Side-chain replacements in a minibinder against a GntR family regulator

The target is a GntR family transcriptional regulator from Bacillota, or possibly one domain of it.

Target sequence: MFDLDLRSRKPIYEQLVDKMKELIITDILKSDEQLPSVRTLAQQLTINPNTIQRAYRELEAEGYIYSIKGKGSFVSPASVKATSEKLNKVKEELVKLLSEAMYLGMTMEQLQQMLSEIEEAVKGGSNDD

Starting minibinder sequence: MSPEVRAEIERLERALAQAPDSASAFVVLLMLALYTDRHVRDGEDKRRAFRRFRRIFERWMAQ

Predicted structure:
């Protein structure tokens, strides 16, 4: 049985969106790779198809996937994802979150360690140990 | 990592490696990623797990 975090305040579709984004940005799901149909994924995860459809629409609206009518949904190329406007919006949200975390007690050492871990996760596609 | 978490990750990794089609492989990959994120607390262990199931998925795709 698939074990979503039911204590989380995040809706199930947001949990799916967040995780699928992570798989895409860490290059586990590669450009142009085909995703399962909404129906197939909903059946196998035992989740309402409307929830899956909403997650796919959100990913498409943010540029992480694209659709080809009659063929399905696919992971977007990295160049489509890398618009400067989108990056600036992400930077603004990041500054807000980090500022709050530091106010609540996150140290510079913890931040530096977190950044190193993020870099390794994103670089995982390069294959050097 | 607890023995129960390790056993479940290994089970999902085997299921990924043996997936009969791309839809099944994707579902197992997603389940494995969500399970690891929720149940593996150590950042280094999490990164190693992600690298491992990435390799399994890539090998599956190359078949």
């Amino acid at each position: 049985m698939f074990d979503l975090d039911l204590r989380s305040r995040k809706p199930i579709y947001e949990q799916l969106v967040d995780k699928m984004k992570e798989l895409i940005i860490t290059d586990i799901l590669k450009s142009d790779e085909q995703l399962p149909s909404v129906r197939t994924l909903a059946q196998q995860l035992t989740i309402n198809p409307n929830t899956i459809q909403r997650a796919y629409r959100e990913l498409e609206a943010e540029g992480y996937i694209y659709s080809i009518k009659g063929k399905g949904s696919f992971v977007s190329p990295a160049s489509v994802k890398a618009t400067s406007e989108k990056l600036n919006k992400v930077k603004e949200e990041l500054v807000k979150l980090l500022s709050e975390a530091m106010y609540l007690g996150m140290t510079m050492e913890q931040l530096q360690q977190m950044l190193s871990e993020i870099e390794e996760a994103v670089k995982g596609g390069s294959n050097d140990d | 990592m607890s023995p129960e978490v390790r056993a479940e990750i290994e089970r999902l990794e085997r299921a990924l490696a043996q997936a009969p089609d791309s839809a099944s492989a994707f579902v197992v990959l997603l389940m494995l990623a969500l399970y690891t994120d929720r149940h593996v607390r150590d950042g280094e262990d999490k990164r190693r797990a992600f690298r491992r199931f990435r390799r399994i998925f890539e090998r599956w795709m190359a078949q």

Every effect on binding described here comes from a calculation rather than a laboratory measurement, and the structures are predictions too.

The first design makes the replacement Phe50Pro in helix 3 of the binder. It is compared with the template, meaning the best design so far, which at this point is the starting sequence. That sequence has no reliable placement on the target, so no partners can be named for Phe50. The modelled interaction stays about the same, and the template is kept. The placement remains uncertain with proline. Proline usually disrupts a helix, so a neutral result in such a poorly defined complex is little evidence that the position welcomes it.

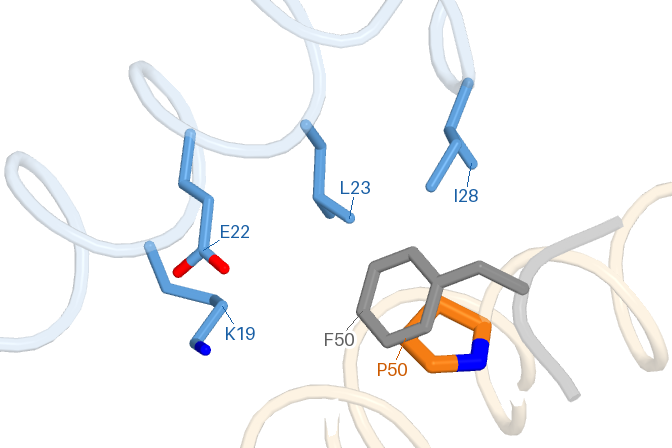
Phe50Pro is shown with target Lys19, Glu22, Leu23 and Ile28, with the old side chain in gray, the new one in orange and the target's residues in blue. The close-ups each come from a single predicted structure, whose polar contacts are dashed; the description keeps to bonds found in a majority of the models.

The next design moves to helix 2 with Ala23Lys/Leu30Ile, where neither original residue has contacts that can be trusted. Together the replacements weaken the modelled interaction, and both are dropped. The complex is still ill defined. One replacement adds a long, positive side chain and the other puts a branch next to the backbone, which helices tend to dislike, but their effects cannot be separated.

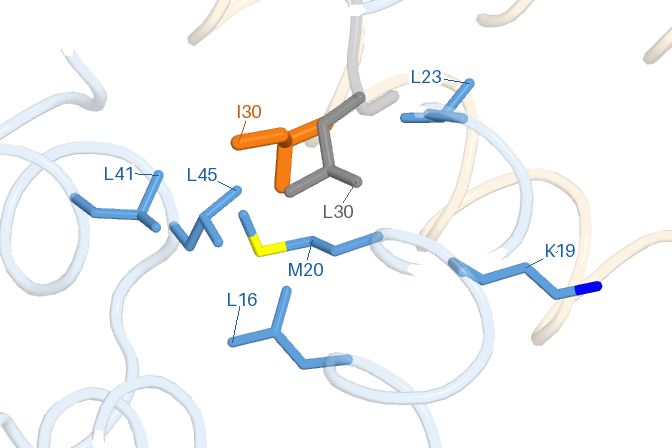
Leu30Ile appears among target Leu16, Lys19, Met20, Leu23, Leu41 and Leu45.

Ser24Asp exchanges a small hydroxyl group on helix 2, with no established partner, for a negative charge. The modelled interaction gets weaker, so serine stays. Aspartate has no dependable contacts either. A carboxylate costs more than a hydroxyl to withdraw from water, which is one possible reason for the loss.

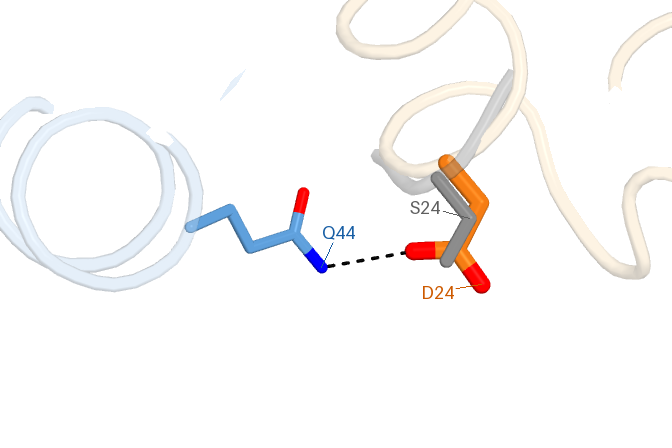
Ser24Asp is drawn beside target Gln44.

Ala23Met returns to binder position 23, whose alanine still has unknown surroundings, and offers a long, flexible, nonpolar side chain. The result is a weaker modelled interaction, and alanine is retained. No trustworthy arrangement emerges to explain why. Both designs that enlarge this residue lose ground, which may point to limited room, although only this one tests the position alone.

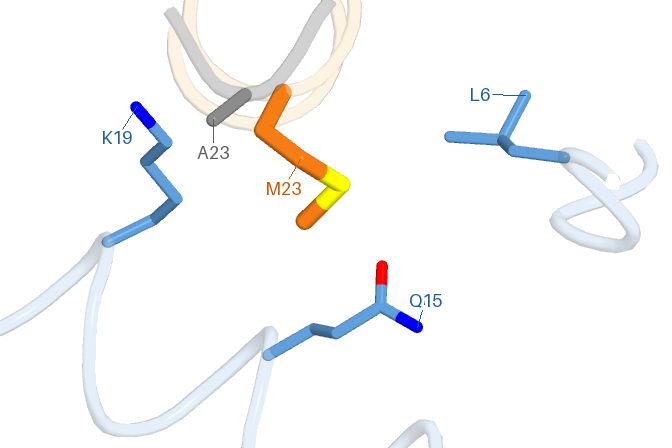
Ala23Met is shown with target Leu6, Gln15 and Lys19, with the old binder superimposed on the new pose.

Farther along helix 2, Arg38Phe puts an aromatic ring in place of a positive side chain whose partners are undetermined. The modelled interaction is essentially unchanged, and the template keeps arginine. Because the binder's position remains in doubt, the comparison says little about which chemistry this site prefers.

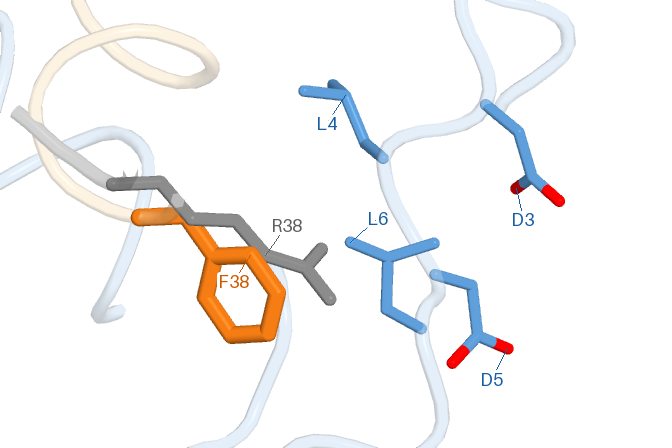
Arg38Phe appears with target Asp3, Leu4, Asp5 and Leu6.

Met31Arg introduces a charge into the nonpolar middle of helix 2, where the methionine cannot be assigned any target contact. This weakens the modelled interaction and is not carried forward. The arginine cannot be located reliably against the target either. If this stretch of helix is meeting a nonpolar surface, an unpaired charge would plausibly be costly there.

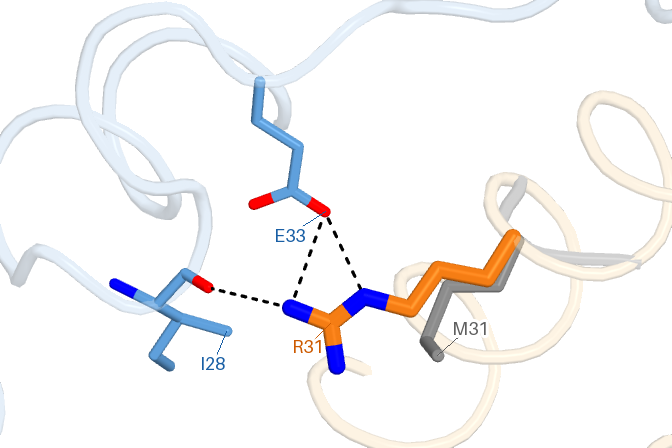
Met31Arg is drawn with target Ile28 and Glu33, with the old binder overlaid on the new pose.

Asp37Trp replaces a short acidic residue on helix 2, again without known partners, with the largest aromatic side chain. The modelled interaction becomes weaker, and aspartate remains. The complex is too uncertain to show whether the lost charge or the added bulk is responsible.

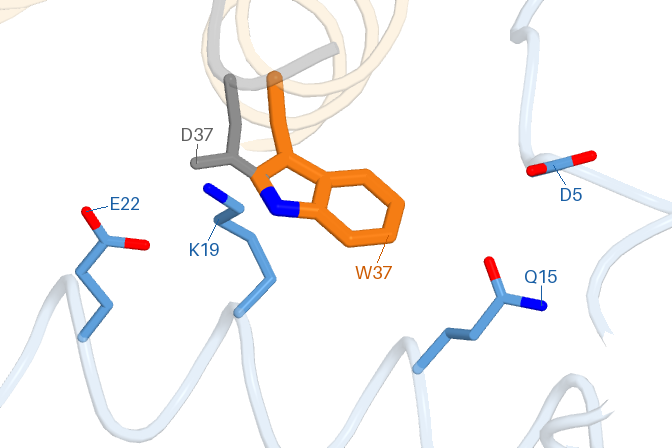
Asp37Trp is shown with target Asp5, Gln15, Lys19 and Glu22.

Val27Ala trims a branched side chain on helix 2 to a methyl group. The valine, like its neighbours, has no contacts that can be read with confidence. The modelled interaction gets much stronger, and this design becomes the template. The binder now takes a well-defined position, with Ala27 resting against target Gln44. A likely explanation is that the helix must approach the target closely here and valine holds it away. Alanine also favors helical structure more than valine does, so better folding could contribute.

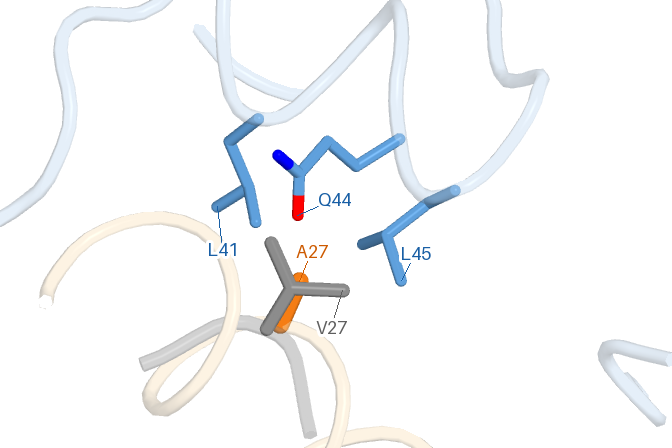
Val27Ala appears with target Leu41, Gln44 and Leu45.

On the template carrying Ala27, His39Lys changes a helix 2 residue that forms a hydrogen bond to target Asp3, in a loop near the start of the target chain. The modelled interaction weakens sharply, so histidine is kept. With lysine, the binder no longer has a dependable placement. A positive charge might seem a natural partner for aspartate, but the result suggests that the reach and shape of the histidine ring matter more than charge alone.

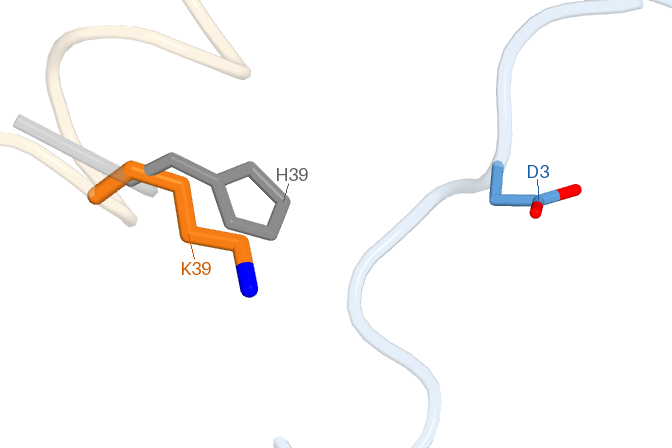
His39Lys is drawn beside target Asp3.

Asp37Glu lengthens an acidic side chain by one methylene group. In the template, binder Asp37 lies against Lys19 on a target helix and forms a salt bridge with it. A weaker modelled interaction follows, and the replacement is set aside. Glutamate preserves both the packing and the salt bridge, but it also comes close to target Glu22. Repulsion between these negative groups is the probable cost. Aspartate outranks both glutamate and, on the earlier template, tryptophan, which fits a preference for a short acid.

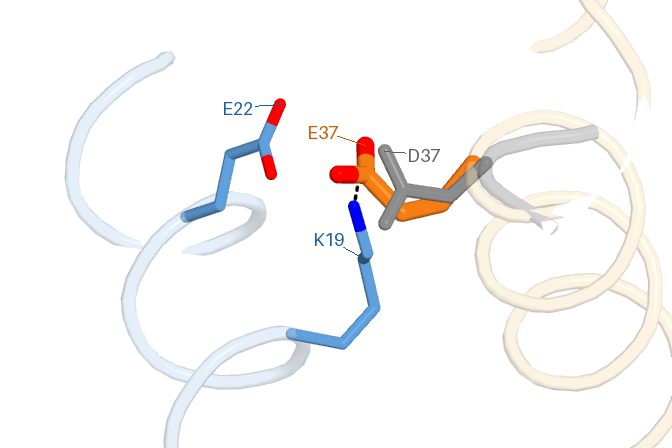
Asp37Glu is shown with target Lys19 and Glu22.

Leu29Ala shortens the binder's Leu29, on helix 2, which nestles against target Leu23 and Ile28. The modelled interaction is far weaker, and leucine stays. The alanine design has no reliable position on the target, presumably because a methyl group cannot cover the nonpolar patch that leucine reaches. Compared with Val27Ala, this shows how differently the same small residue can fare at nearby sites on one helix.

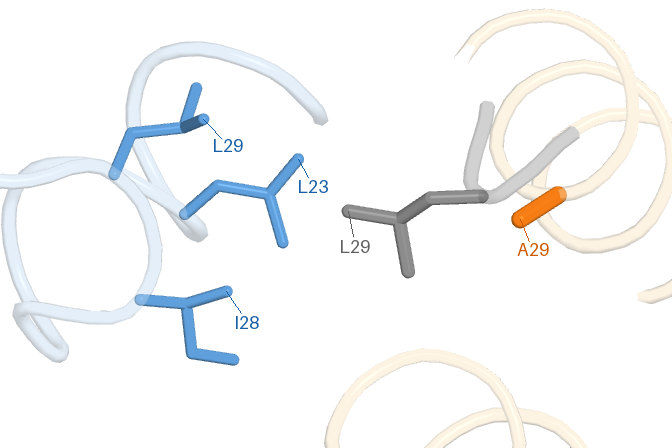
The binder's Leu29Ala appears with the target's Leu23, Ile28 and Leu29.

Leu34Phe puts a larger, flatter nonpolar group on helix 2, where the leucine touches target Phe2 and Lys19. This strengthens the modelled interaction greatly, and the template now carries Val27Ala/Leu34Phe. Phe34 keeps the old partners and also reaches target Leu4, Gln15 and Leu16, spanning the opening loop and the neighbouring helix. Binder Asp37 stops packing against target Lys19, although their salt bridge survives. The ring appears to fill a largely nonpolar hollow that leucine leaves partly empty, burying enough surface to outweigh that loss.

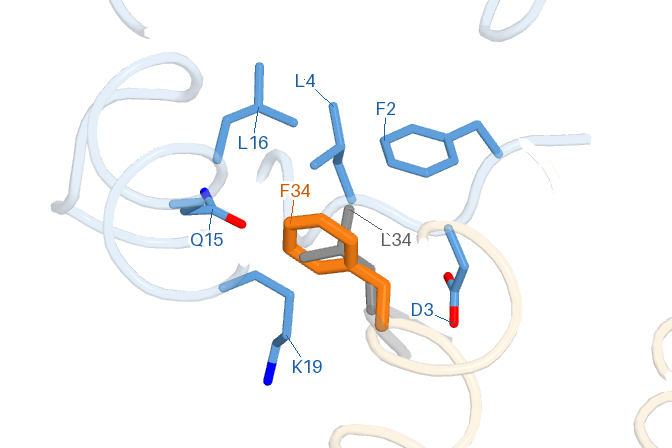
Leu34Phe is drawn among target Phe2, Asp3, Leu4, Gln15, Leu16 and Lys19.

Phe26Val/Glu58His alters two helices at once. Binder Phe26, on helix 2, sits among target Met20, Leu29, Leu35, Pro36 and Leu41, while binder Glu58, on helix 3, forms a salt bridge with target Lys30. The modelled interaction gets much weaker, and the template is unchanged. Val26 reaches only target Pro36. His58 leans on target Lys30 and forms a hydrogen bond to the backbone of target Ile28. Elsewhere, binder Ala23 meets target Thr40, the binder's Leu29 meets the target's Leu29, and binder Arg54 is no longer near the like charge of target Lys30. Emptying the nonpolar pocket around position 26 is the most plausible cause of the decline, though the paired replacements do not prove it.

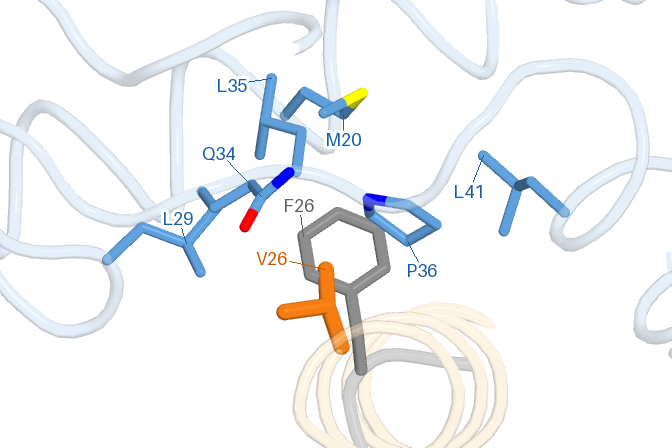
Phe26Val is shown with target Met20, Leu29, Gln34, Leu35, Pro36 and Leu41.

Arg51Val/Phe57Ile places two branched, nonpolar residues in helix 3. Binder Arg51 contacts Gly125 and Asp128 near the end of the target chain, forming a salt bridge with the aspartate, and binder Phe57 lies against target Leu29 and Glu33. The pair leaves the modelled interaction far weaker, and neither is adopted. Val51 has no persistent partner, Ile57 only grazes target Ile28, and binder Arg54 loses its packing against that same isoleucine. Both new side chains seem too short to do the work of the old ones, and their branching may also strain the helix. How the loss divides between them is unknown.

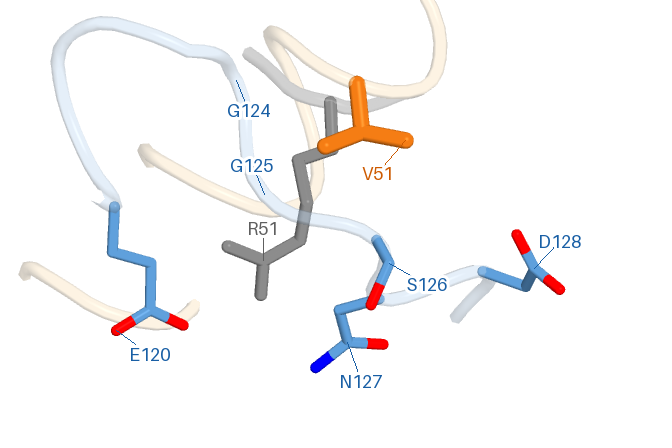
Arg51Val appears with target Glu120, Gly124, Gly125, Ser126, Asn127 and Asp128.

Arg48His changes a helix 3 residue that makes no lasting contact with the target. The modelled interaction holds roughly level, and the template retains arginine. Histidine finds no regular partner either, so this position probably lies outside the working interface.

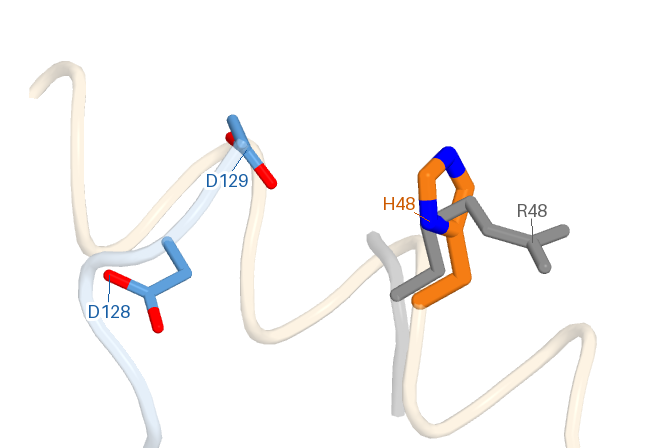
Arg48His is drawn with target Asp128 and Asp129.

Phe57Tyr/Glu58His adds a hydroxyl to the helix 3 ring that touches target Leu29 and Glu33, and replaces the glutamate that pairs with target Lys30. The modelled interaction gets stronger, and both replacements enter the template. Tyr57 keeps the ring's packing and adds a hydrogen bond to target Glu33. His58 gives up the salt bridge, but rests against target Lys30 and forms hydrogen bonds to the backbone of target Asp27 and Ile28. Binder Arg54 loses its hydrogen bond to the backbone of target Thr26.

The new polar contacts with this target loop probably outweigh those surrendered, but neither replacement is tested alone, so the credit belongs to the pair. Since Glu58His also occurs in the much weaker Phe26Val/Glu58His design, this result adds to the suspicion that valine is the trouble there.

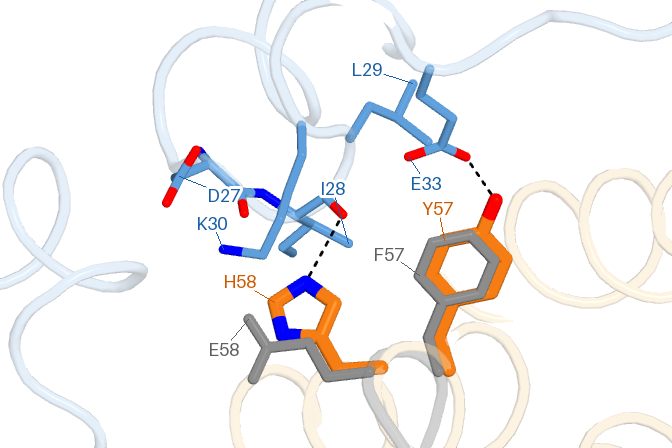
Phe57Tyr/Glu58His is shown with target Asp27, Ile28, Leu29, Lys30 and Glu33.

The best design in the series carries Val27Ala/Leu34Phe/Phe57Tyr/Glu58His. Its modelled interaction is much stronger than that of the starting sequence, and its interface is predicted with confidence.

Final minibinder sequence: MSPEVRAEIERLERALAQAPDSASAFAVLLMLAFYTDRHVRDGEDKRRAFRRFRRIYHRWMAQ

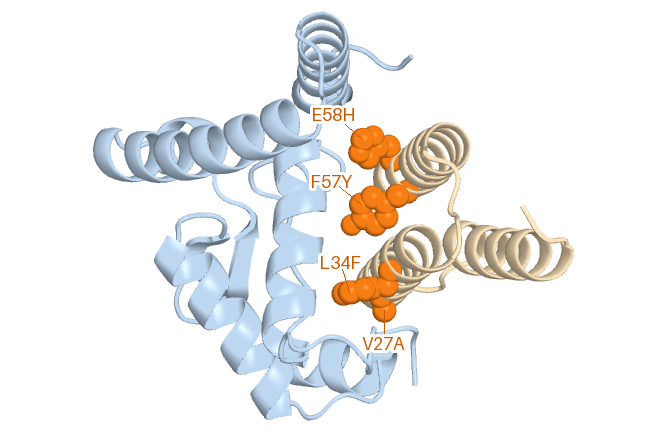
The whole final complex is shown with the target in pale blue, the binder in pale orange and the side chains that differ from the start as orange spheres.

Against this target, the predictions favor a largely nonpolar helix 2 with each side chain sized to its site. Binder position 26 suits a phenylalanine that fills the pocket formed by target Met20, Leu29, Leu35, Pro36 and Leu41. Position 34 suits another, lodged between target Phe2 and Leu4 and the helix bearing target Gln15, Leu16 and Lys19. Position 29 favors leucine over alanine against target Leu23 and Ile28, whereas position 27 favors the small alanine opposite target Gln44. In the final model, binder Ala23 on target Pro36, binder Leu30 on target Leu41, and binder Met31 on target Phe2 and Leu45 complete this surface.

Around that core, the predictions favor polar residues of suitable reach: binder Ser24 for target Gln44, binder Asp37 for target Lys19, and binder His39 for target Asp3. On helix 3, they favor Tyr57 and His58 together against the target loop from Asp27 to Glu33, with binder Arg51 and Arg54 retained near the target's acidic tail. They argue against shrinking the large nonpolar anchors, enlarging binder position 23 or 27, placing aspartate at 24, arginine at 31 or lysine at 39, putting short branched residues at both 51 and 57, and extending the acid at 37 toward target Glu22.